Mutating a minibinder against Acidaminobacter thioredoxin

Target, thioredoxin from Acidaminobacter: MPNLMIPIESKAHLTQLLESEEILVVYFSSVDCSVCHSVRPKLEALLSEVPVKIAQVESTKFVDIAGQHLIFAMPTVLIFQEGKEILRESRFIDFQKIERLMSLAFD

Starting binder: SERKLLDKFLEIFKKLGPDNPEFRKYYEELRENKDDQSEKEIKVQIPIIKAYFKKKGLDEYLEEVLQ

Here is the predicted structure of the unmutated complex.
Amino acid sequence: MPNLMIPIESKAHLTQLLESEEILVVYFSSVDCSVCHSVRPKLEALLSEVPVKIAQVESTKFVDIAGQHLIFAMPTVLIFQEGKEILRESRFIDFQKIERLMSLAFD
Amino acid sequence: SERKLLDKFLEIFKKLGPDNPEFRKYYEELRENKDDQSEKEIKVQIPIIKAYFKKKGLDEYLEEVLQ
Repeated sequence: MPNLMIPIESKAHLTQLLESEEILVVYFSSVDCSVCHSVRPKLEALLSEVPVKIAQVESTKFVDIAGQHLIFAMPTVLIFQEGKEILRESRFIDFQKIERLMSLAFD
Repeated sequence: SERKLLDKFLEIFKKLGPDNPEFRKYYEELRENKDDQSEKEIKVQIPIIKAYFKKKGLDEYLEEVLQ
């Protein structure tokens, strides 16, 4: 089953996930981004059997969150470990790099 | 146009980059992506960049861009 994304509802919601999850994947996207529409299902499928949550941030709604995390290209995938950013992929996502990182982190 | 605004923000990141590695990184990312991005995508980016400048206390550079 695909690892469906959790839509972020507030900055506090994202902060809670960053604090509660040992590893958190954060997906920044916008409704006007055609590349985002093709990347989303690929990322969900790639992580279908990985025990992580994927937080989705709608960047047009949460410009302050996007600015704080320096999101100047869509889509952007961030991966956090214990609240620290350990991976950043923007626009043309390297899925093999993400897969390798998850392999190392979970086994 | 928003593309002209983006170019002005790029110049600010470039200007501040020698003393701020963070700005140098973003100058390079924005420059690498600017010609690939549509006007719709740039319209999304402008508010995000403005929010970043405001958060960092760089309001005087915002005024320079928006004059």

All structures and binding outcomes here were computed from models of the interface, and none was measured.

The first variant combined E22G, L30R and E41F, and was predicted to underperform the parent sequence, at this point the starting binder. Binder Glu22 and Leu30 had rested against target Leu70 and Phe72, respectively, while binder Glu41 formed a salt bridge with target Arg91. The variant could not be placed reliably, so the loss could not be traced to one mutation.

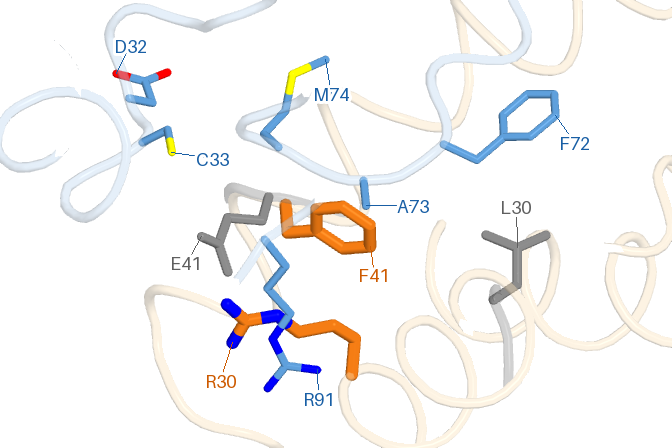
E41F and L30R near target Phe72, Met74 and Arg91, with old side chains gray, new ones orange and target residues blue. The close-ups each come from a single predicted structure, whose polar contacts are dashed; some don't hold up in repeat predictions, and the text doesn't count them.

For K40Y with Y52Q, predicted binding was much lower, and no dependable binding mode emerged. Binder Lys40 had only grazed target Asp32, but the binder's Tyr52, on helix 3, had covered target Gly67, Leu70 and Phe72. A polar amide may have suited that nonpolar patch poorly, though its effect was not isolated.

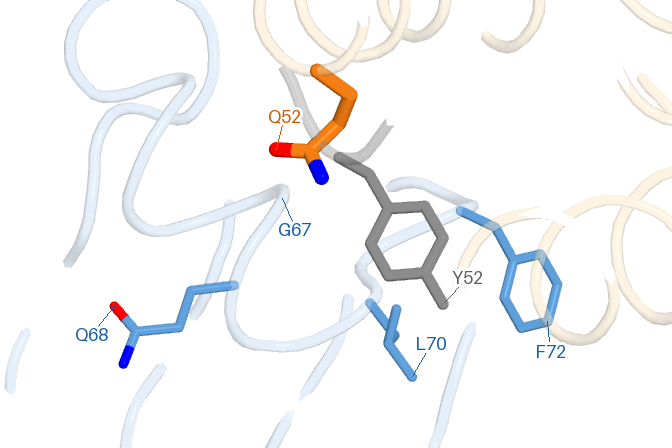
Y52Q beside target Gly67, Leu70 and Phe72.

E41K with I48S was strongly unfavorable for modeled binding and left the complex unsettled. Lysine reversed the charge that had paired with target Arg91. Serine replaced a hydrophobic side chain lying against target Val63, Ala66 and Phe72. Either could have been costly.

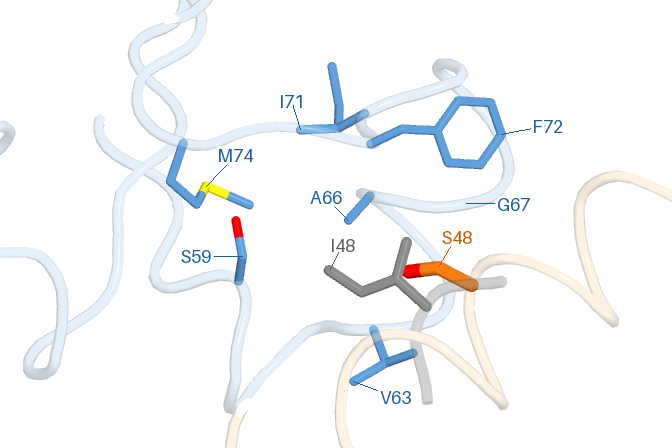
I48S among target Val63, Ala66 and Phe72.

With Y26N, V44L and Q45M included, the binder was expected to track the parent sequence closely. Its position shifted, and binder Asn26 met target Ala73 rather than Leu70 and Phe72. Binder Leu44 kept target Ser30 but left Thr60, and binder Met45 stayed against target Phe72 without glutamine's hydrogen bond to its backbone. New contacts, from binder Phe23 to target Phe72 and binder Glu29 to target Arg91, may have compensated. The starting binder remained the parent.

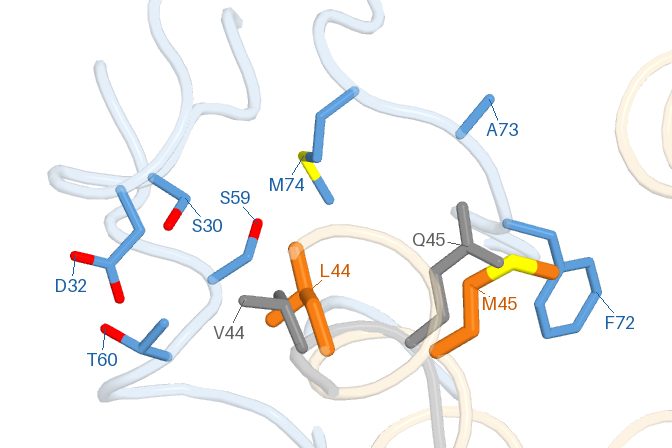
V44L and Q45M near target Ser30, Thr60 and Phe72.

For Y26R with K55I, predicted binding was higher. On helix 2, binder Arg26 preserved the tyrosine's packing against target Leu70 and Phe72, despite lying near the positively charged target Arg88. Binder Ile55 packed against target Gln68, whereas the lysine had sat close to target Lys11. Relief of that repulsion plausibly helped, as might a new contact between binder Val44 and target Met74. Both mutations were carried forward.

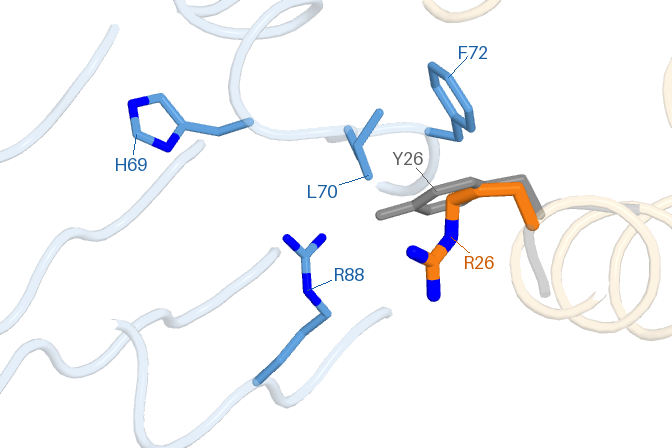
Y26R beside target Leu70, Phe72 and Arg88.

The combination of P18K, Q45I and Y52F was strongly favorable for modeled binding. Binder position 18 made no lasting contact with either side chain. Binder Ile45 gave up the hydrogen bond to the backbone of target Phe72 but still packed against that residue, and binder Phe52 covered the same patch as the tyrosine. Less polar side chains may have fitted this surface better. Binder Glu41 also gained a hydrogen bond to the backbone of target Met74, while binder Asp36 lost its salt bridge to target Arg91. This variant became the parent sequence.

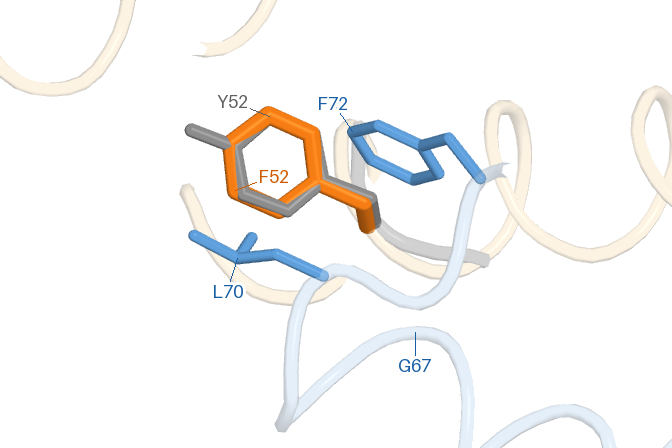
Y52F against target Gly67, Leu70 and Phe72.

When Q37M and I49A were included, the binder was predicted to fall behind the parent sequence. Binder loop position 37 only brushed the target before and after. Binder Ile49 had packed against target Phe72, which the shorter alanine scarcely reached, making lost packing a likely cause.

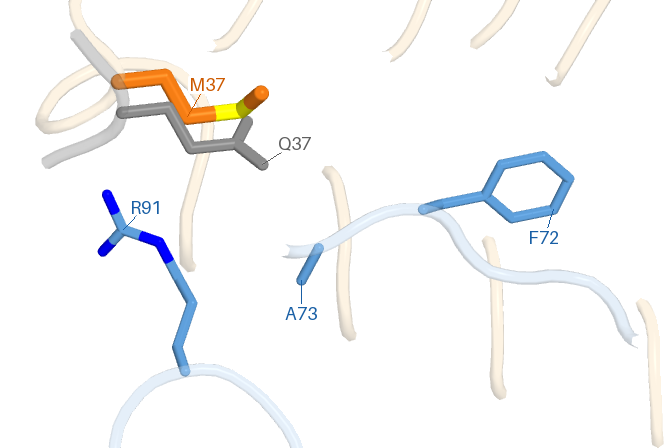
Q37M near target Phe72, Ala73 and Arg91.

For E29K, I48K and F52A together, predicted binding was far lower, with no trustworthy placement. Binder Glu29 had been marginal, but binder Ile48 and Phe52 had both contacted target Phe72. The variant put a charge at one of these hydrophobic positions and removed the ring from the other. As with serine earlier, replacing Ile48 with a polar residue accompanied the loss of a defined complex.

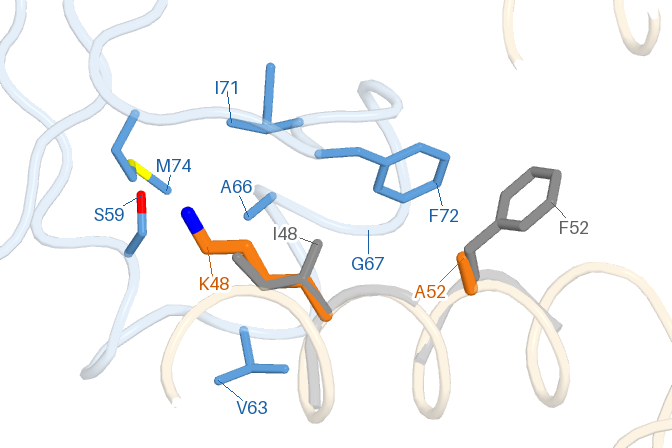
I48K and F52A, overlaid on the parent's pose, near target Ala66, Gly67 and Phe72.

E41Y with I45L was markedly unfavorable for computed binding. Binder Tyr41 packed against target Ala73 and Met74 and still hydrogen-bonded to the Met74 backbone, but the salt bridge to target Arg91 was gone. Binder Leu45 remained against target Phe72. The added packing apparently could not make up for the lost charge pair, although leucine's different shape may also have mattered.

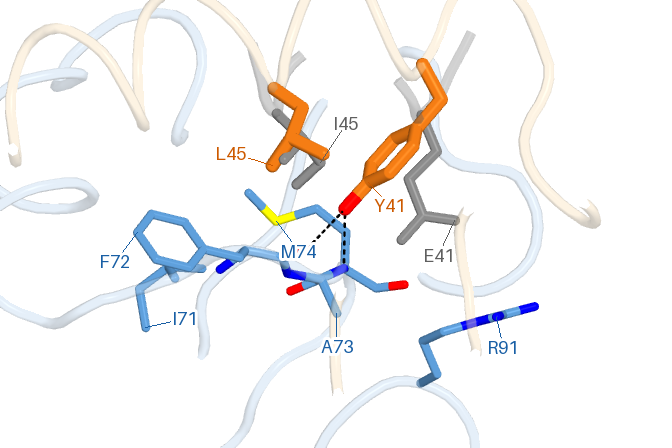
E41Y and I45L near target Phe72, Met74 and Arg91.

With E22R and F52A, the binder was expected to stay level with the parent sequence, which was kept. Binder Arg22 retained target Leu70 and formed a salt bridge with target Glu85, though it also lay near target Arg88. Binder Ala52 lost target Leu70 but still touched Gly67 and Phe72, and binder Ile55 spread onto target Asp64 and Gly67. A ring at position 52 was thus dispensable here, perhaps because other contacts compensated.

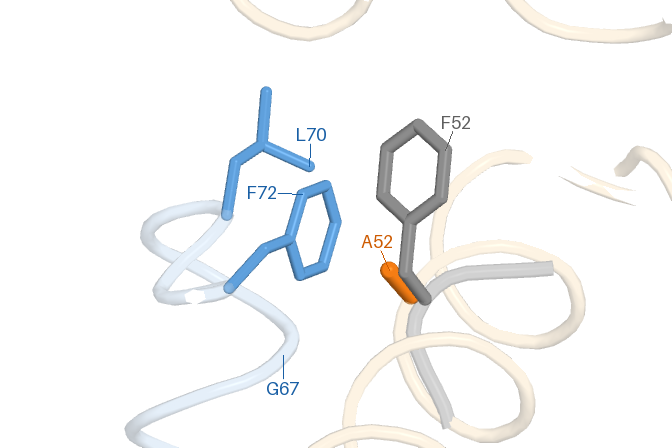
F52A beside target Gly67, Leu70 and Phe72.

For E22W with V44Y, predicted binding dropped sharply. Binder Trp22 packed against target Leu70, as the glutamate had. Binder Tyr44 kept target Thr60 and Met74 and exchanged Ser30 for Asp32, while binder Glu41 lost its hydrogen bond to the target backbone. The rings may have been too bulky, but the contacts did not account for so large a fall.

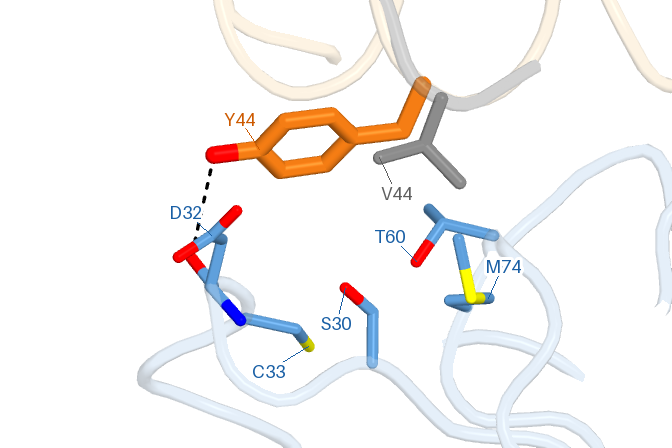
V44Y among target Asp32, Thr60 and Met74.

Q37M with K56F was favorable for modeled binding. Binder Met37 remained peripheral, whereas binder Phe56 packed against target Gln68 and Leu70, where the lysine had made no steady contact. Binder Arg26 also settled against target Arg88, and binder Ile55 against target Asp64. Extending helix 3's hydrophobic face seemed the likelier source of the gain. Both mutations entered the parent sequence.

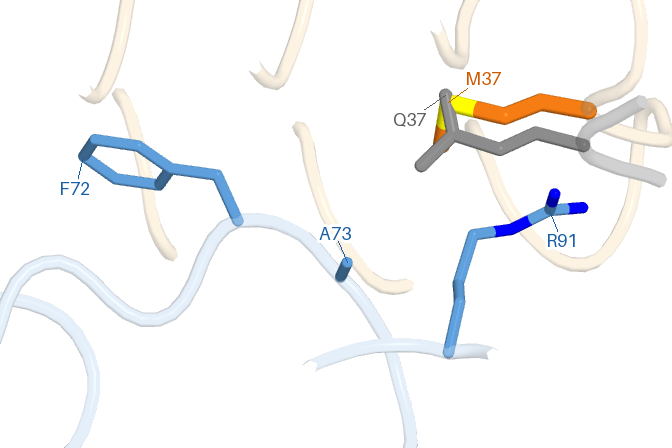
Q37M beside target Phe72 and Arg91.

Carrying E22M, R26F and N33L, the binder was predicted to underperform the parent sequence. In this parent, binder Glu22 had packed against target Leu70 and paired with target Arg88; methionine lost the salt bridge and most of that packing. Binder Phe26 kept target Leu70 and Phe72 but left Arg88. Binder Leu33 added target Phe92 to the asparagine's contact with Arg91, while binder Glu29 lost a hydrogen bond to target Ser90. This edge of the site appeared to reward polar partners over extra hydrophobicity.

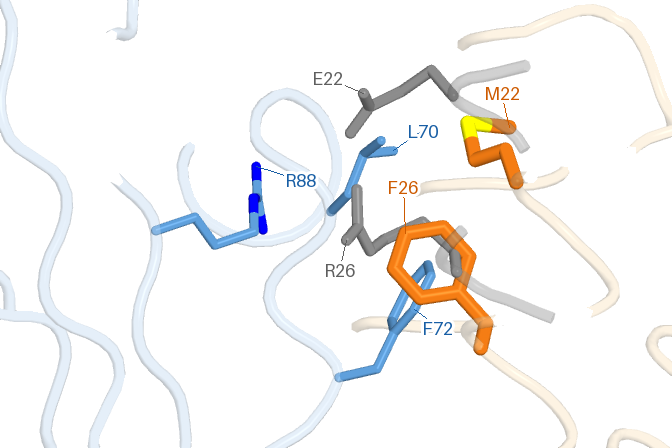
R26F and E22M near target Leu70, Phe72 and Arg88.

For D36E with K54R, predicted binding was steady, and neither was adopted. Both mutations conserved charge. Binder Glu36 only skimmed target Arg91, losing the backbone hydrogen bond seen with aspartate, and binder position 54 stayed clear of the target. That bond seemed to contribute little.

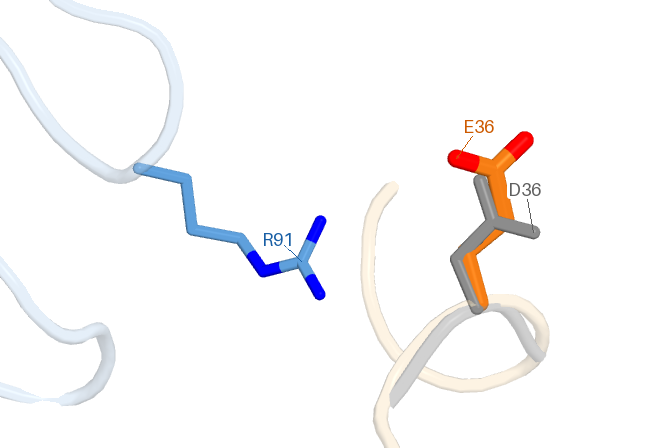
D36E beside target Arg91.

F13Y with F56W was strongly unfavorable for computed binding. Binder Tyr13, on helix 1, still touched target Phe72 but brought a hydroxyl toward a nonpolar contact. Binder Trp56 kept target Leu70 and lost Gln68. Either ring may have fitted less well than phenylalanine, though these modest contact changes left the size of the loss unexplained.

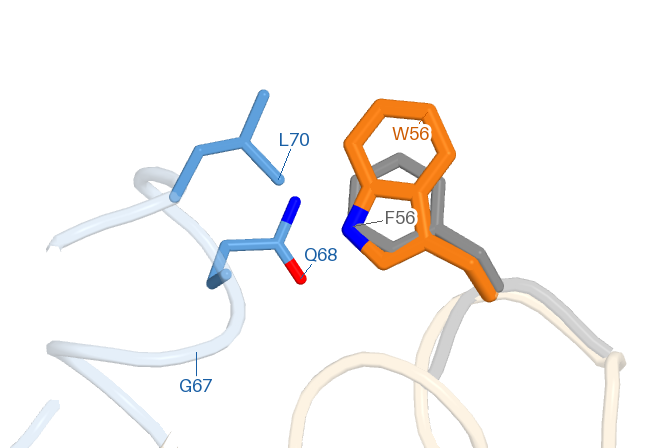
F56W near target Gln68 and Leu70.

With L10I and D36E included, the binder was expected to match the parent sequence, which again stood. Binder position 10 had no stable target contact before or after. This time binder Glu36 kept the backbone hydrogen bond to target Arg91 and added a salt bridge, with no apparent benefit.

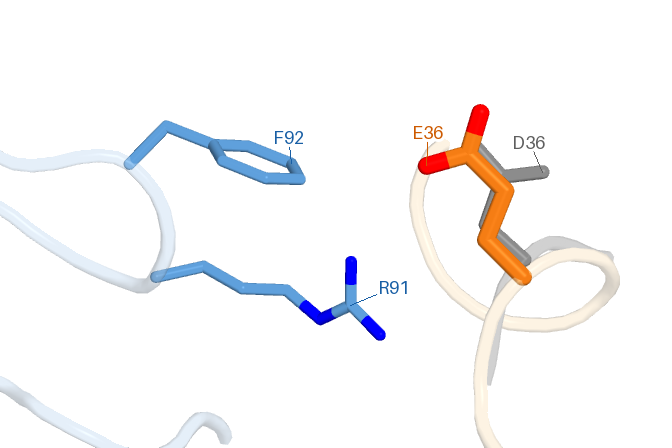
D36E near target Arg91 and Phe92.

For V44L with V65A, predicted binding was essentially unchanged, and the parent was retained. Binder Leu44 held target Met74 and traded Thr60 for Asp32 and Cys33, suggesting room for a slightly longer aliphatic chain. Binder position 65, on helix 4, lay outside the interface.

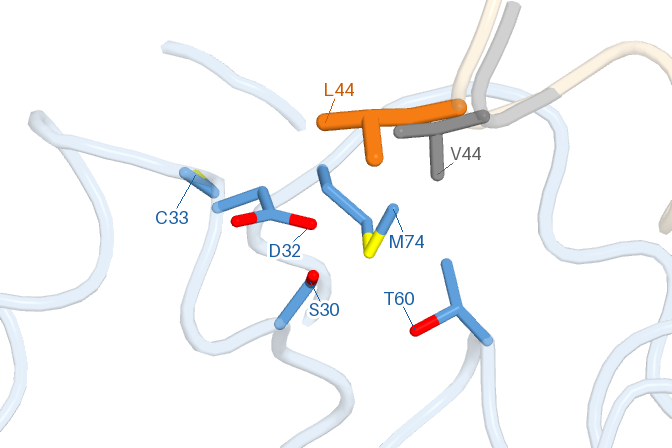
V44L among target Asp32, Cys33, Thr60 and Met74.

V44L with P47A was neutral for modeled binding and was not carried forward. Here binder Leu44 kept target Thr60 and Met74 and added Ser59. Binder Ala47, like the proline, just reached target Val63. Binder Phe56 slipped off target Leu70 while binder Glu29 gained target Ala73, changes that may have balanced.

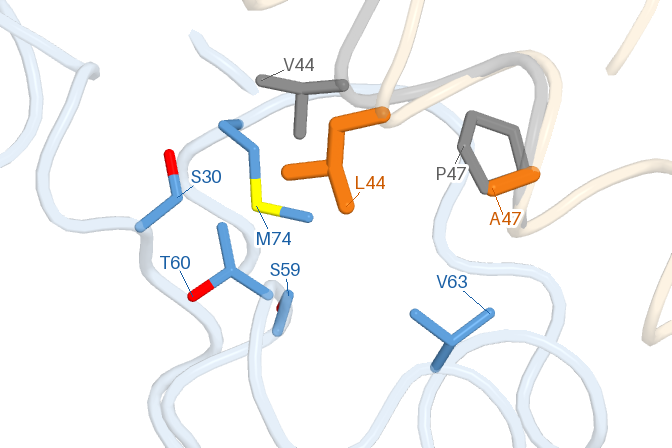
V44L and P47A near target Ser59, Thr60, Val63 and Met74.

With D36S and F56H, the binder was predicted to trail the parent sequence. Binder Ser36 still hydrogen-bonded to target Arg91, but binder His56 held neither target Gln68 nor Leu70. The smaller, more polar ring probably cost useful packing.

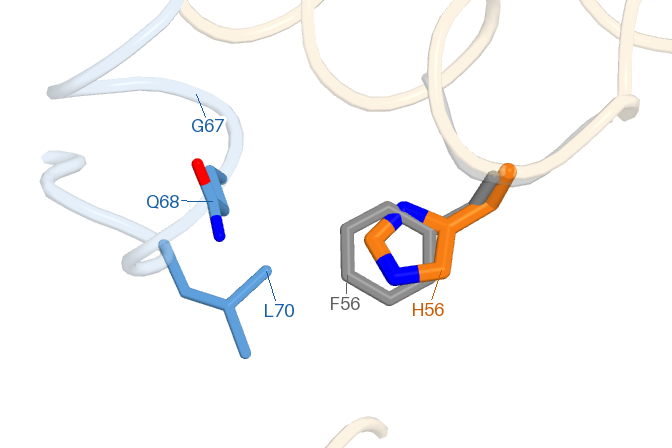
F56H near target Gln68 and Leu70.

The best design carried P18K, Y26R, Q37M, Q45I, Y52F, K55I and K56F. It had a confidently modeled interface and was predicted to bind far better than the starting binder.

Final binder: SERKLLDKFLEIFKKLGKDNPEFRKRYEELRENKDDMSEKEIKVIIPIIKAFFKIFGLDEYLEEVLQ

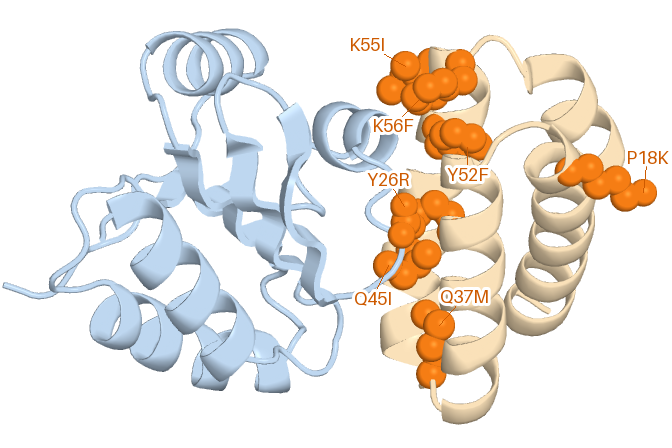
The final complex, with the target pale blue, the binder pale orange and side chains that differ from the start shown as orange spheres.

Overall, the predictions favored hydrophobic coverage of target Phe72 and Leu70. Binder Ile45, Ile48, Ile49 and Phe52 supplied much of it from helix 3, supported by Phe13, Phe23, Arg26 and Leu30. Binder Ile55 and Phe56 extended that face to target Gln68, and valine or leucine suited binder position 44, against target Met74. At the rim, the models favored acidic binder residues facing the target's arginines, Glu41 for Arg91 and Glu22 for Arg88, although a variant with arginine at 22 was tolerated.

The predictions argued against polar residues at binder position 48, glutamine at 52, alanine at 49, loss of the acid at 41, large rings at 22 and 44, tyrosine at 13, and tryptophan or histidine at 56. Because mutations were always made in groups, each of these preferences remained an inference.